The target is the molybdopterin synthase sulfur carrier subunit from Gammaproteobacteria, possibly a single domain of it: MVQLQFFASIREALGVGDEQLELPEDVRTVMELRYWLQQRSANWDQALSGTNILTAINHELVQGDANITDGDEIAWFPPVTGG

The starting binder is an antibody Fv: VH: EVQLQESGPSLVKPSQTLSLTCSVTGDSITSDLWSWIRKFPGNKLEYMGYIDDGGKPTYHPSLKSRISITRDTSKNQYYLQLNSVTTEDTATYYCASFFGDVWGAGTTVTVSS VL: DIVLTQSPATLSVTPGDSVSLSCRASQSVNQFLHWYQQKSHESPRLLIKYATTLESGIPSRFSGSGSGTDFTLSINSVETEDFGMYFCQQFTKFPFTFGGGTKLEIK

Co-folded model of the target and the binder:
């Protein structure tokens, strides 16, 4: 189980701020998880499609891709002003 | 255009509670994350904590026992409470957006007998 | 906590000089570092976001470079309005921390 959090304009676009998720078998990294979430609907795809969306794992921002495991908290933020 | 303005007392006695208000205009307080930051005499800056767009606060570990950050969405304001202040809490207090692109003008609070 | 060390503490220059200000992190902060300017009696002003990206409305004479642990703010041809304090801030890991600042002053 991982804890997902969505902030600010991402939260507004999705209509949800948090979600507990059992990781799909073939999802092992945060970018794979983001892609998997984007397949849920056109709205999820659009909300998470920005190239400058910030990702944090366990309250630490990560650059690029990173491994995830059960118990992680994974958060997405919109970019600092002006996207 | 987003604007932030701090308000509250400029003088607080030791052991009392420092209470500040940040008034936000030009954006809804529920659309972003908002911070309290202070600058001590001698130009040292400290990121005290923030409140997320769902209303959940996160606090600097050194302040966790005596700090409270709350909001009132109907007034579009968020608040700082700092209990049991000492002279070491004398600082200029700023409200700011989470990533620091917008800051209030700052309010200087002196803790003195 | 991640410690940011800024050097020099004070930099005295003549308008027209080009300068570089240093910020060094105690552990990697990747690109998640901001630079701020603060003049007397003003609030901090964001200059550079993500170590290298110029904030909208900031003059192009400012630039940022670096990643990981070593970061530089450069000012090409300093103007009189540029004198004041400069701070770096990491936002990789909470608590977010600031450097001790560099004072840019007229020679």
């Amino acid at each position: 189980m991982v804890q997902l959090q969505f902030f600010a304009s991402i939260r507004e676009a999705l209509g949800v701020g948090d979600e507990q998720l059992e990781l799909p078998e073939d999802v092992r990294t945060v970018m794979e998880l983001r892609y998997w979430l984007q397949q849920r609907s056109a709205n999820w795809d659009q909300a998470l499609s920005g190239t400058n969306i910030l990702t944090a794992i366990n309250h630490e921002l990560v650059q690029g891709d990173a491994n995830i495991t059960d118990g992680d908290e994974i958060a997405w933020f919109p970019p600092v002003t002006g996207g | 255009e987003v604007q932030l303005q701090e308000s509250g007392p400029s003088l607080v006695k030791p052991s009392q509670t420092l209470s500040l208000t940040c008034s936000v205009t030009g954006d809804s307080i529920t659309s972003d994350l908002w911070s309290w930051i202070r600058k001590f005499p001698g130009n040292k800056l400290e990121y005290m904590g923030y409140i997320d767009d769902g209303g959940k606060p996160t606090y600097h570990p050194s302040l966790k026992s005596r700090i409270s950050i709350t909001r009132d969405t109907s007034k579009n304001q968020y608040y700082l409470q700092l209990n049991s202040v000492t002279t070491e809490d004398t600082a200029t207090y700023y409200c700011a957006s989470f990533f620091g692109d917008v800051w209030g003008a700052g309010t200087t609070v002196t803790v003195s007998s | 906590d991640i410690v940011l060390t800024q050097s020099p503490a004070t930099l005295s220059v003549t308008p027209g000089d080009s300068v570089s200000l240093s910020c060094r992190a105690s552990q990697s902060v990747n690109q998640f570092l901001h630079w701020y300017q603060q003049k007397s009696h003003e609030s901090p002003r964001l200059l550079i976001k993500y170590a290298t990206t110029l904030e909208s409305g900031i003059p192009s004479r400012f630039s940022g470079s670096g990643s990981g642990t070593d970061f530089t703010l450069s000012i090409n041809s300093v103007e009189t309005e540029d004198f004041g304090m400069y701070f770096c801030q990491q936002f990789t890991k909470f608590p977010f921390t600031f450097g001790g600042g560099t004072k840019l002053e007229i020679k």

HC and LC mark residues of the binder's heavy and light chains, and numbering runs sequentially along each chain, not by an antibody scheme. All structures and outcomes here are computed, not measured.

The site centers on target Phe7, Leu54 and Phe77, which are hydrophobic strand residues. Around them lie a helix carrying Arg11 and Glu12, a loop from His59 to Gln63, and the C-terminal tail with Val80 and Thr81. HC CDR-H1 and CDR-H2 cover Phe7 and the helix, CDR-H3 reaches the middle, and LC takes the loop and shares the tail. Each round edits the baseline, the best design so far, which is initially the starting Fv.

## Round 1: LC Asn30

LC p.Asn30Gln lengthens an amide side chain in CDR-L1 that rests against target Gln63. The predicted effect on binding is detrimental, and the baseline stands. The variant has no reliable pose from which to read contacts. Since the amide chemistry is unchanged, the extra length may be what suits this spot poorly.

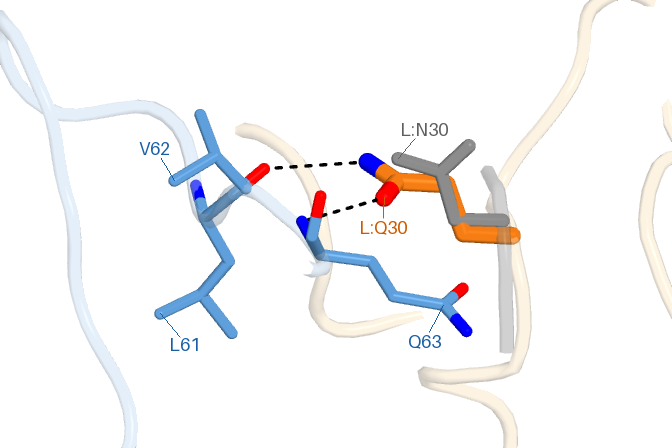
LC p.Asn30Gln beside target Leu61, Val62 and Gln63, with the old side chain gray, the new one orange and target residues blue. The close-ups each come from a single predicted structure, whose polar contacts are dashed; the description keeps to bonds found in a majority of the models.

## Round 2: HC Phe99

HC p.Phe99Leu replaces a CDR-H3 ring that packs against target Leu54, Phe77 and Val80. The prediction classes this edit as strongly unfavorable, so it is dropped. The Fv cannot be placed with confidence. Leucine is hydrophobic but smaller and branched, which suggests that this central patch needs the size and flat shape of the ring.

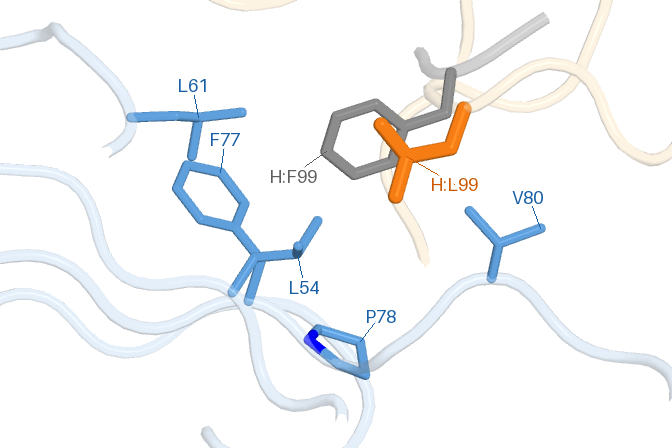
HC p.Phe99Leu with target Leu54, Leu61, Phe77, Pro78 and Val80.

## Round 3: HC Leu33

HC p.Leu33Ser puts a small polar residue in CDR-H1, where leucine lies against target Phe7. The edit is predicted to be highly unfavorable for binding and is not kept. No dependable pose emerges. Serine probably leaves the Phe7 ring without its nonpolar cover.

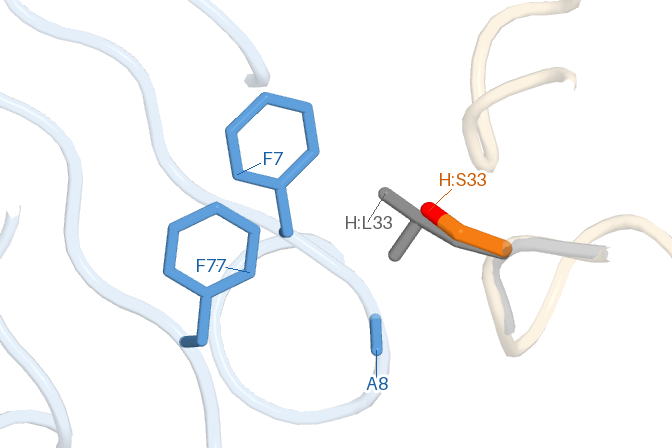
HC p.Leu33Ser laid onto the baseline's pose, with target Phe7, Ala8 and Phe77.

## Round 4: LC Glu55

LC p.Glu55Leu removes a charge from CDR-L2, at a residue that only grazes target Thr81. The computed effect on binding is detrimental, leaving the baseline unchanged. The variant's placement is uncertain, and so faint a contact does not explain the loss.

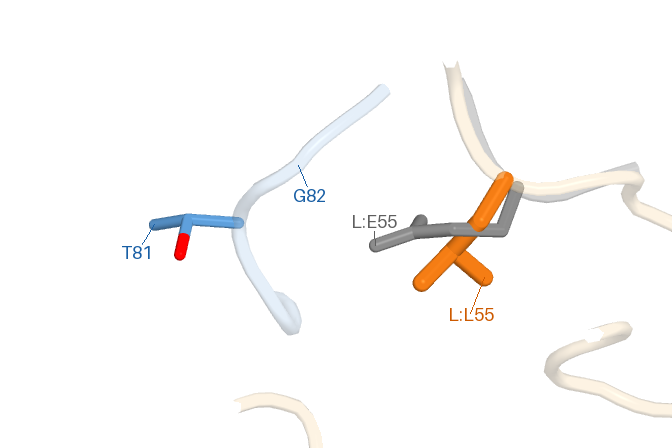
LC p.Glu55Leu near target Thr81 and Gly82.

## Round 5: HC Asp52, HC Asp53 and LC Glu55

This round combines HC p.Asp52Phe + p.Asp53Gln with LC p.Glu55Gln. Both CDR-H2 aspartates pack on target Phe7, and HC Asp53 also hydrogen-bonds to the Ala8 backbone and forms a salt bridge with Arg11. LC Glu55 brushes target Thr81.

The set is rated strongly unfavorable for predicted binding and is discarded. It yields no trustworthy pose. Glutamine cannot form the salt bridge, and a ring at HC 52 could crowd target Phe7, but the blame cannot be divided among the edits.

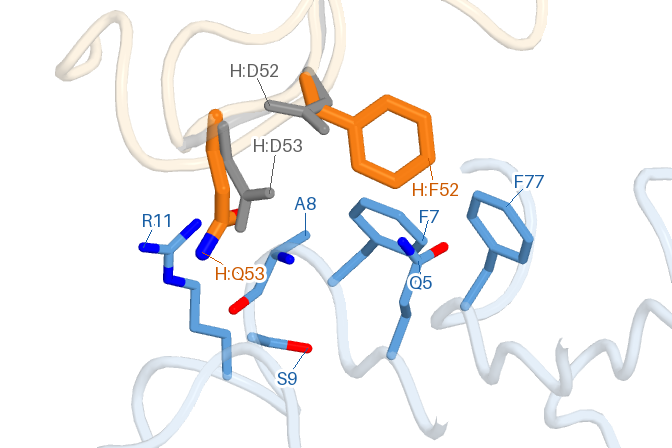
HC p.Asp52Phe + p.Asp53Gln laid onto the baseline's pose, with target residues including Phe7, Ala8 and Arg11.

## Round 6: LC Phe94

LC p.Phe94His makes a CDR-L3 ring smaller and more polar where it just reaches target His59. The edit is expected to be unfavorable for binding, and the baseline holds. The complex is not confidently modelled. The marginal contact explains little; the phenylalanine may instead support the Fv's own loop packing.

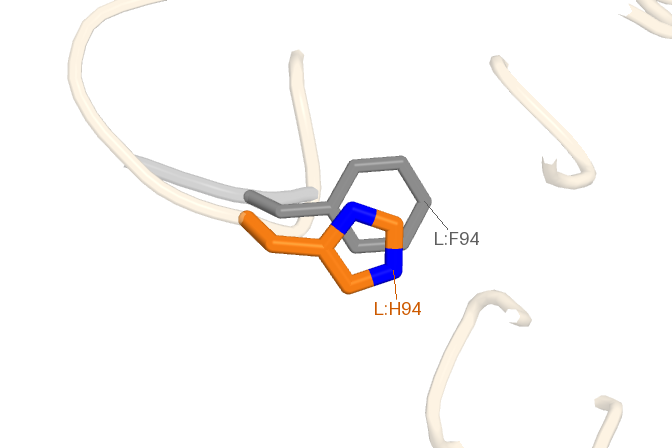
Close-up of LC p.Phe94His, with no target residue near enough to draw.

## Round 7: LC Thr92

LC p.Thr92Ile changes a CDR-L3 residue that packs on target Glu60 and makes a backbone-to-backbone hydrogen bond with Leu61. The predicted effect on binding is favorable, and the variant becomes the baseline.

LC Ile92 keeps those interactions and now packs against target Leu61 as well. Isoleucine retains threonine's β-branching while trading its hydroxyl for an ethyl group. The gain plausibly comes from adding nonpolar contact without disturbing the backbone pairing.

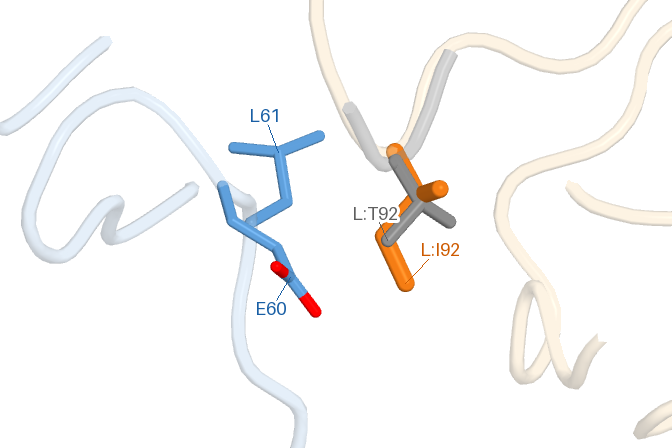
LC p.Thr92Ile with target Glu60 and Leu61.

## Round 8: LC Thr53

LC p.Thr53Glu adds a negative charge in CDR-L2, at a position with no persistent target contact. The prediction classes it as favorable for binding, and it joins LC Ile92 in the baseline. The glutamate makes no stable contact either, so the contacts do not account for the improvement.

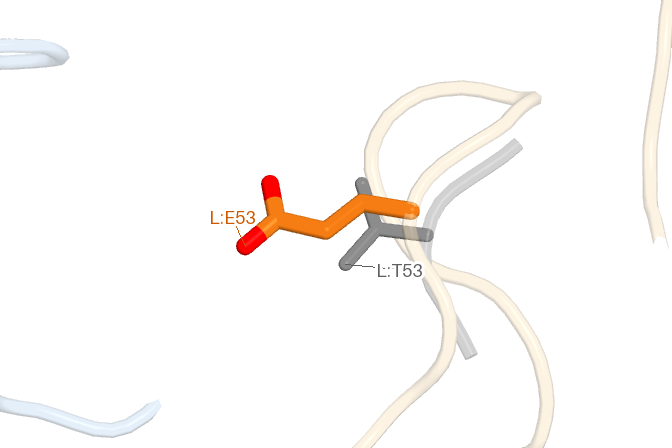
Close-up of LC p.Thr53Glu, with no target residue within drawing range.

## Round 9: HC Phe99

HC p.Phe99Tyr adds a hydroxyl to the ring that meets target Leu54, Phe77 and Val80. The edit is predicted to be highly unfavorable for binding and is set aside.

The tyrosine still packs on target Leu54 and Val80 and gains a hydrogen bond to the Pro78 backbone. It loses Phe77, however, and LC Ile92 no longer packs on target Glu60. Fitting the hydroxyl may shift the Fv at a cost the new bond does not repay. Together with the leucine result, this suggests a close fit for phenylalanine.

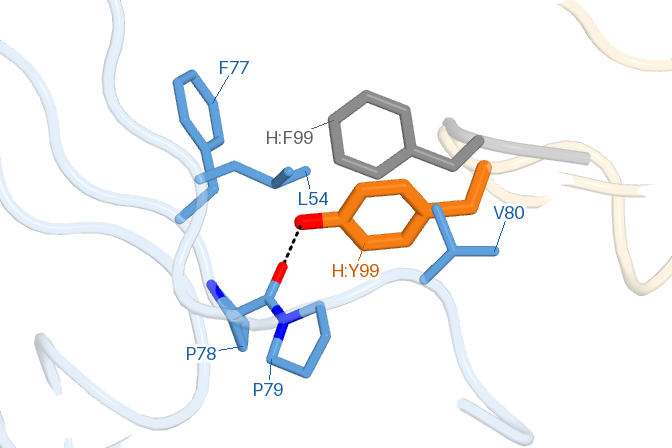
HC p.Phe99Tyr with target Leu54, Phe77, Pro78, Pro79 and Val80.

## Round 10: HC Phe99

HC p.Phe99Leu is now made on the baseline carrying LC Glu53 and Ile92, removing the ring from target Leu54, Phe77 and Val80. The computed effect on binding is severely detrimental, and phenylalanine stays. Again there is no reliable pose. The LC gains evidently cannot make up for the missing ring.

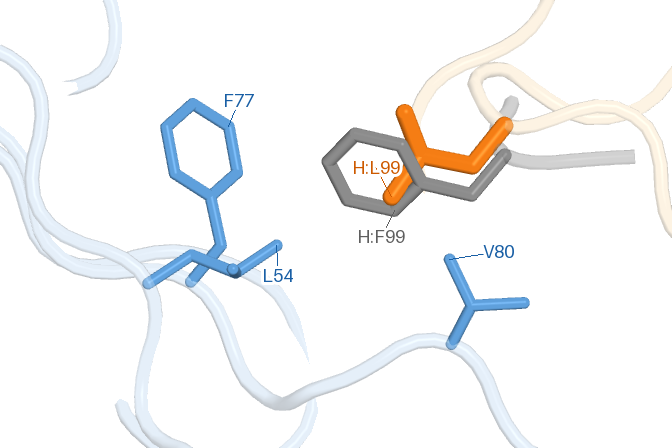
HC p.Phe99Leu with target Leu54, Phe77 and Val80.

## Round 11: HC Gly100, HC Asp101 and LC His34

This round combines HC p.Gly100Pro + p.Asp101Glu in CDR-H3 with LC p.His34Asn in CDR-L1. In the current baseline, HC Gly100 has no lasting target contact, HC Asp101 packs on target Thr81, and LC His34 packs on target Val80. The set is rated favorable for predicted binding, and all three edits are carried forward.

HC Glu101 reaches both Val80 and Thr81 of the target, while HC Pro100 and LC Asn34 make no regular contact. LC Lys49 and LC Phe91 gain packing on target Val80, and HC Phe99 gives up target Phe77, so that contact is not essential in itself. Proline may stiffen the loop, and the smaller asparagine may let the tail settle among its other neighbors. No single edit can be credited.

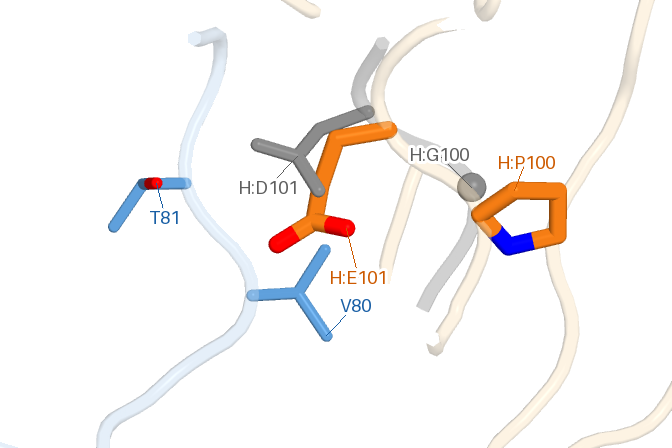
HC p.Gly100Pro + p.Asp101Glu with target Val80 and Thr81.

## Round 12: HC Phe98

HC p.Phe98Tyr adds a hydroxyl to the CDR-H3 ring lying against target Phe77. The edit is expected to be unfavorable for binding and is not adopted. The tyrosine keeps that packing, so the contacts show no clear cause. The hydroxyl finds no hydrogen-bond partner on the target and may be costly to shield from water.

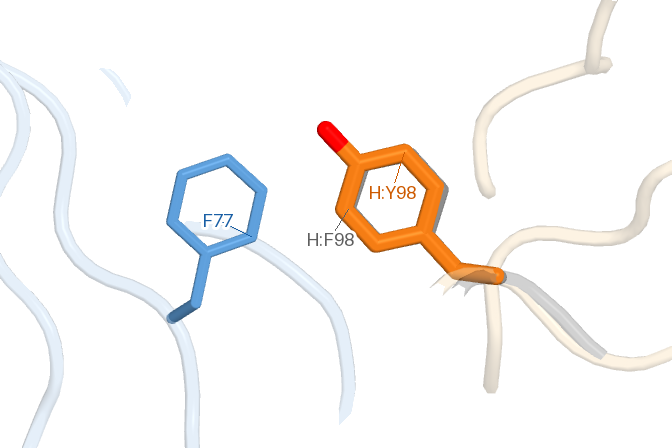
HC p.Phe98Tyr against target Phe77.

## Round 13: HC Asp32

HC p.Asp32Val swaps an acid for a branched hydrophobe in CDR-H1, in glancing contact with target Ala8. The predicted effect on binding is detrimental, and the baseline remains. Valine touches Ala8 just as lightly. The contacts leave the result unexplained, though the aspartate could help shape its loop.

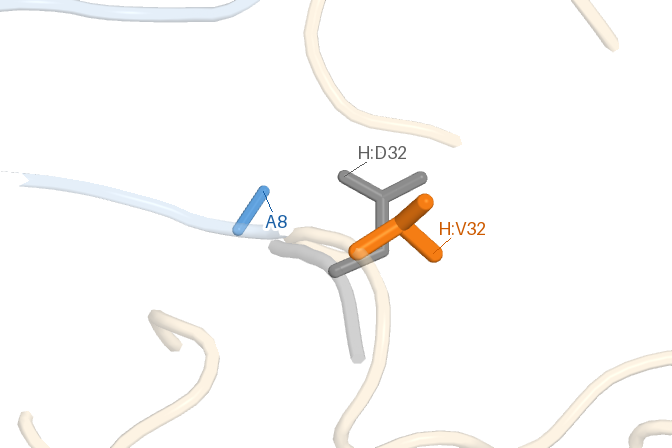
HC p.Asp32Val near target Ala8.

## Round 14: HC Thr30, HC Phe98 and LC Ile92

This round combines HC p.Thr30Asp + p.Phe98Tyr with LC p.Ile92Leu. HC Thr30 skims target Glu12, HC Phe98 packs on target Phe77, and LC Ile92 packs on target Glu60 and Leu61 while pairing with the Leu61 backbone. The prediction classes the set as unfavorable for binding, and none of it is kept.

HC Tyr98 and LC Leu92 preserve their predecessors' contacts. HC Asp30 has no consistent contact, and neighboring HC Ser31 loses its hydrogen bond to target Glu12, perhaps through repulsion between the acids. The tyrosine is already unfavorable alone, so the other edits cannot be judged separately.

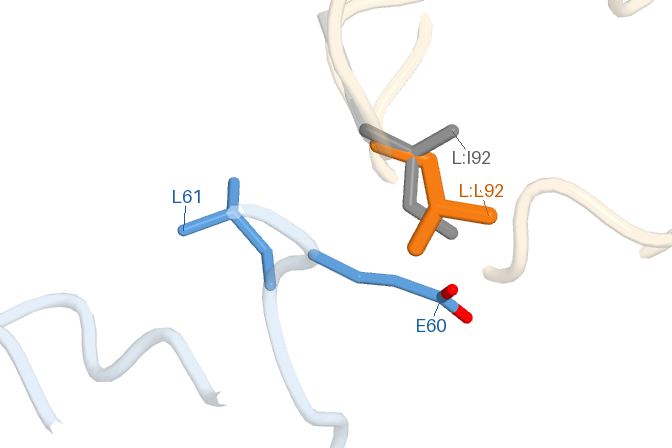
LC p.Ile92Leu with target Glu60 and Leu61.

## Round 15: HC Leu33, HC Asp53 and LC Asn30

This round combines HC p.Leu33Pro + p.Asp53Leu with LC p.Asn30His. HC Leu33 and Asp53 both touch target Phe7, the aspartate also bonds to the Ala8 backbone and Arg11, and LC Asn30 meets target Gln63. The set is predicted to be highly unfavorable for binding and is dropped.

No convincing pose is found. Leucine cannot replace the aspartate's polar bonds, and proline may distort the backbone beside target Phe7. Either would fit earlier rounds at these positions, but no edit is isolated here.

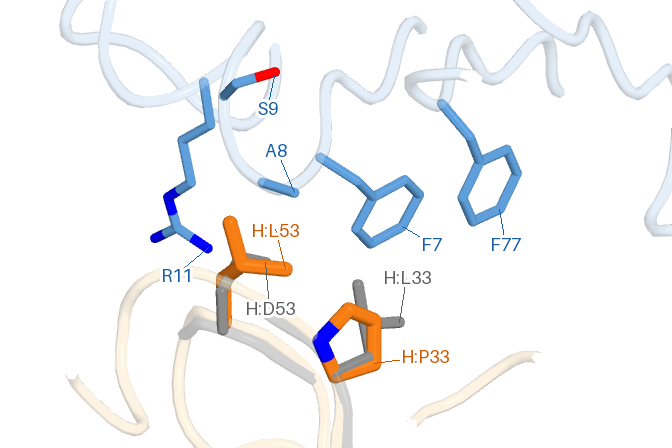
HC p.Leu33Pro + p.Asp53Leu laid onto the baseline's pose, with target residues including Phe7, Ala8 and Arg11.

## Round 16: HC Glu101, LC Asn34 and LC Ile92

This round combines HC p.Glu101Asp with LC p.Asn34His + p.Ile92Asn, the first two restoring starting residues. HC Glu101 packs on target Val80 and Thr81, LC Asn34 has no sustained contact, and LC Ile92 holds target Glu60 and Leu61. The computed effect on binding is detrimental, so the baseline is retained.

HC Asp101 reaches only target Val80. LC His34 regains that valine as LC Lys49 loses it. LC Asn92 keeps the backbone bond to target Leu61 but none of the packing. Poorer contact at the tail, the loop or both could be responsible.

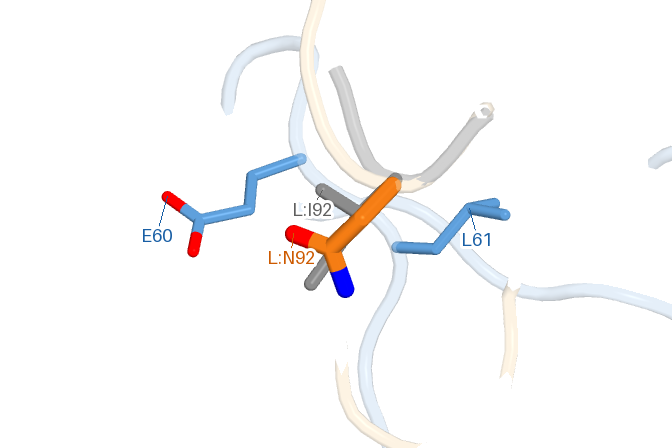
LC p.Ile92Asn with target Glu60 and Leu61.

## Round 17: LC Phe32

LC p.Phe32Lys puts a flexible, charged side chain in CDR-L1, where the ring currently packs on target Leu61 and Val62. The edit is rated strongly unfavorable for predicted binding and is not carried forward.

Lysine retains only target Leu61. LC Phe94 gains a backbone-to-backbone hydrogen bond with target His59, but HC Glu101 loses target Thr81 and LC Ile92 loses target Glu60. These scattered changes suggest that the ring helps seat the whole Fv, and that a charge is a poor match for this nonpolar stretch.

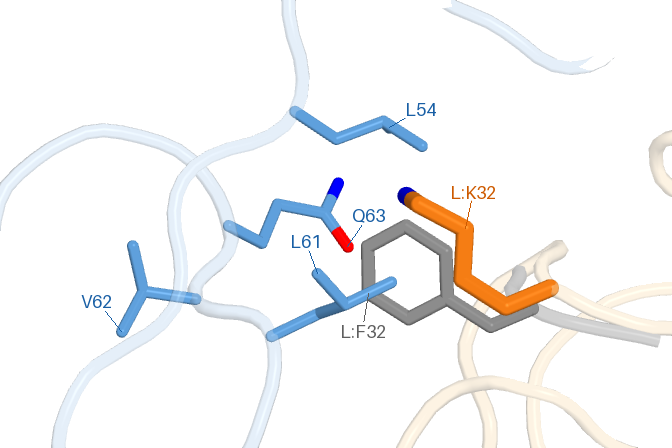
LC p.Phe32Lys with target Leu54, Leu61, Val62 and Gln63.

## The resulting design

The best design overall is the baseline from round 11: VH: EVQLQESGPSLVKPSQTLSLTCSVTGDSITSDLWSWIRKFPGNKLEYMGYIDDGGKPTYHPSLKSRISITRDTSKNQYYLQLNSVTTEDTATYYCASFFPEVWGAGTTVTVSS VL: DIVLTQSPATLSVTPGDSVSLSCRASQSVNQFLNWYQQKSHESPRLLIKYATELESGIPSRFSGSGSGTDFTLSINSVETEDFGMYFCQQFIKFPFTFGGGTKLEIK

It carries HC p.Gly100Pro + p.Asp101Glu and LC p.His34Asn + p.Thr53Glu + p.Thr92Ile. Its predicted binding is far better than that of the starting Fv, with moderate confidence in the modelled interface.

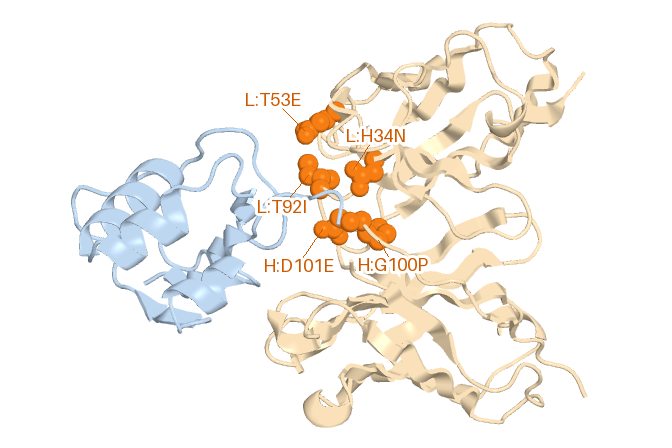
The whole final complex, with the target pale blue, the binder pale orange and the side chains that differ from the start as orange spheres.

## What this target wants

The predictions favor a nonpolar center: phenylalanine at HC 99 against target Leu54 and Val80, at HC 98 against Phe77, and at LC 32 against Leu61 and Val62, with HC Leu33 covering target Phe7. At the helix they favor keeping HC Asp53 paired with target Arg11 and the Ala8 backbone, although it is only edited in combination. Its neighbor HC Asp52 and the bond from HC Ser31 to target Glu12 also persist.

On the target's loop, the preference is for a hydrophobe such as isoleucine at LC 92 that preserves the backbone bond to Leu61, and for the short LC Asn30 beside Gln63. At the tail, HC Pro100, HC Glu101 and LC Asn34 are favored as a set, with LC Lys49, Tyr50 and Phe91 gathered around target Val80. LC Glu53 helps for reasons the contacts do not reveal.

The predictions argue against adding hydroxyls to the CDR-H3 rings, shrinking HC Phe99 or HC Leu33, and placing a charge at LC 32. They also advise care with HC Asp32, LC Glu55 and LC Phe94, where edits weaken predicted binding even though these residues hardly reach the target.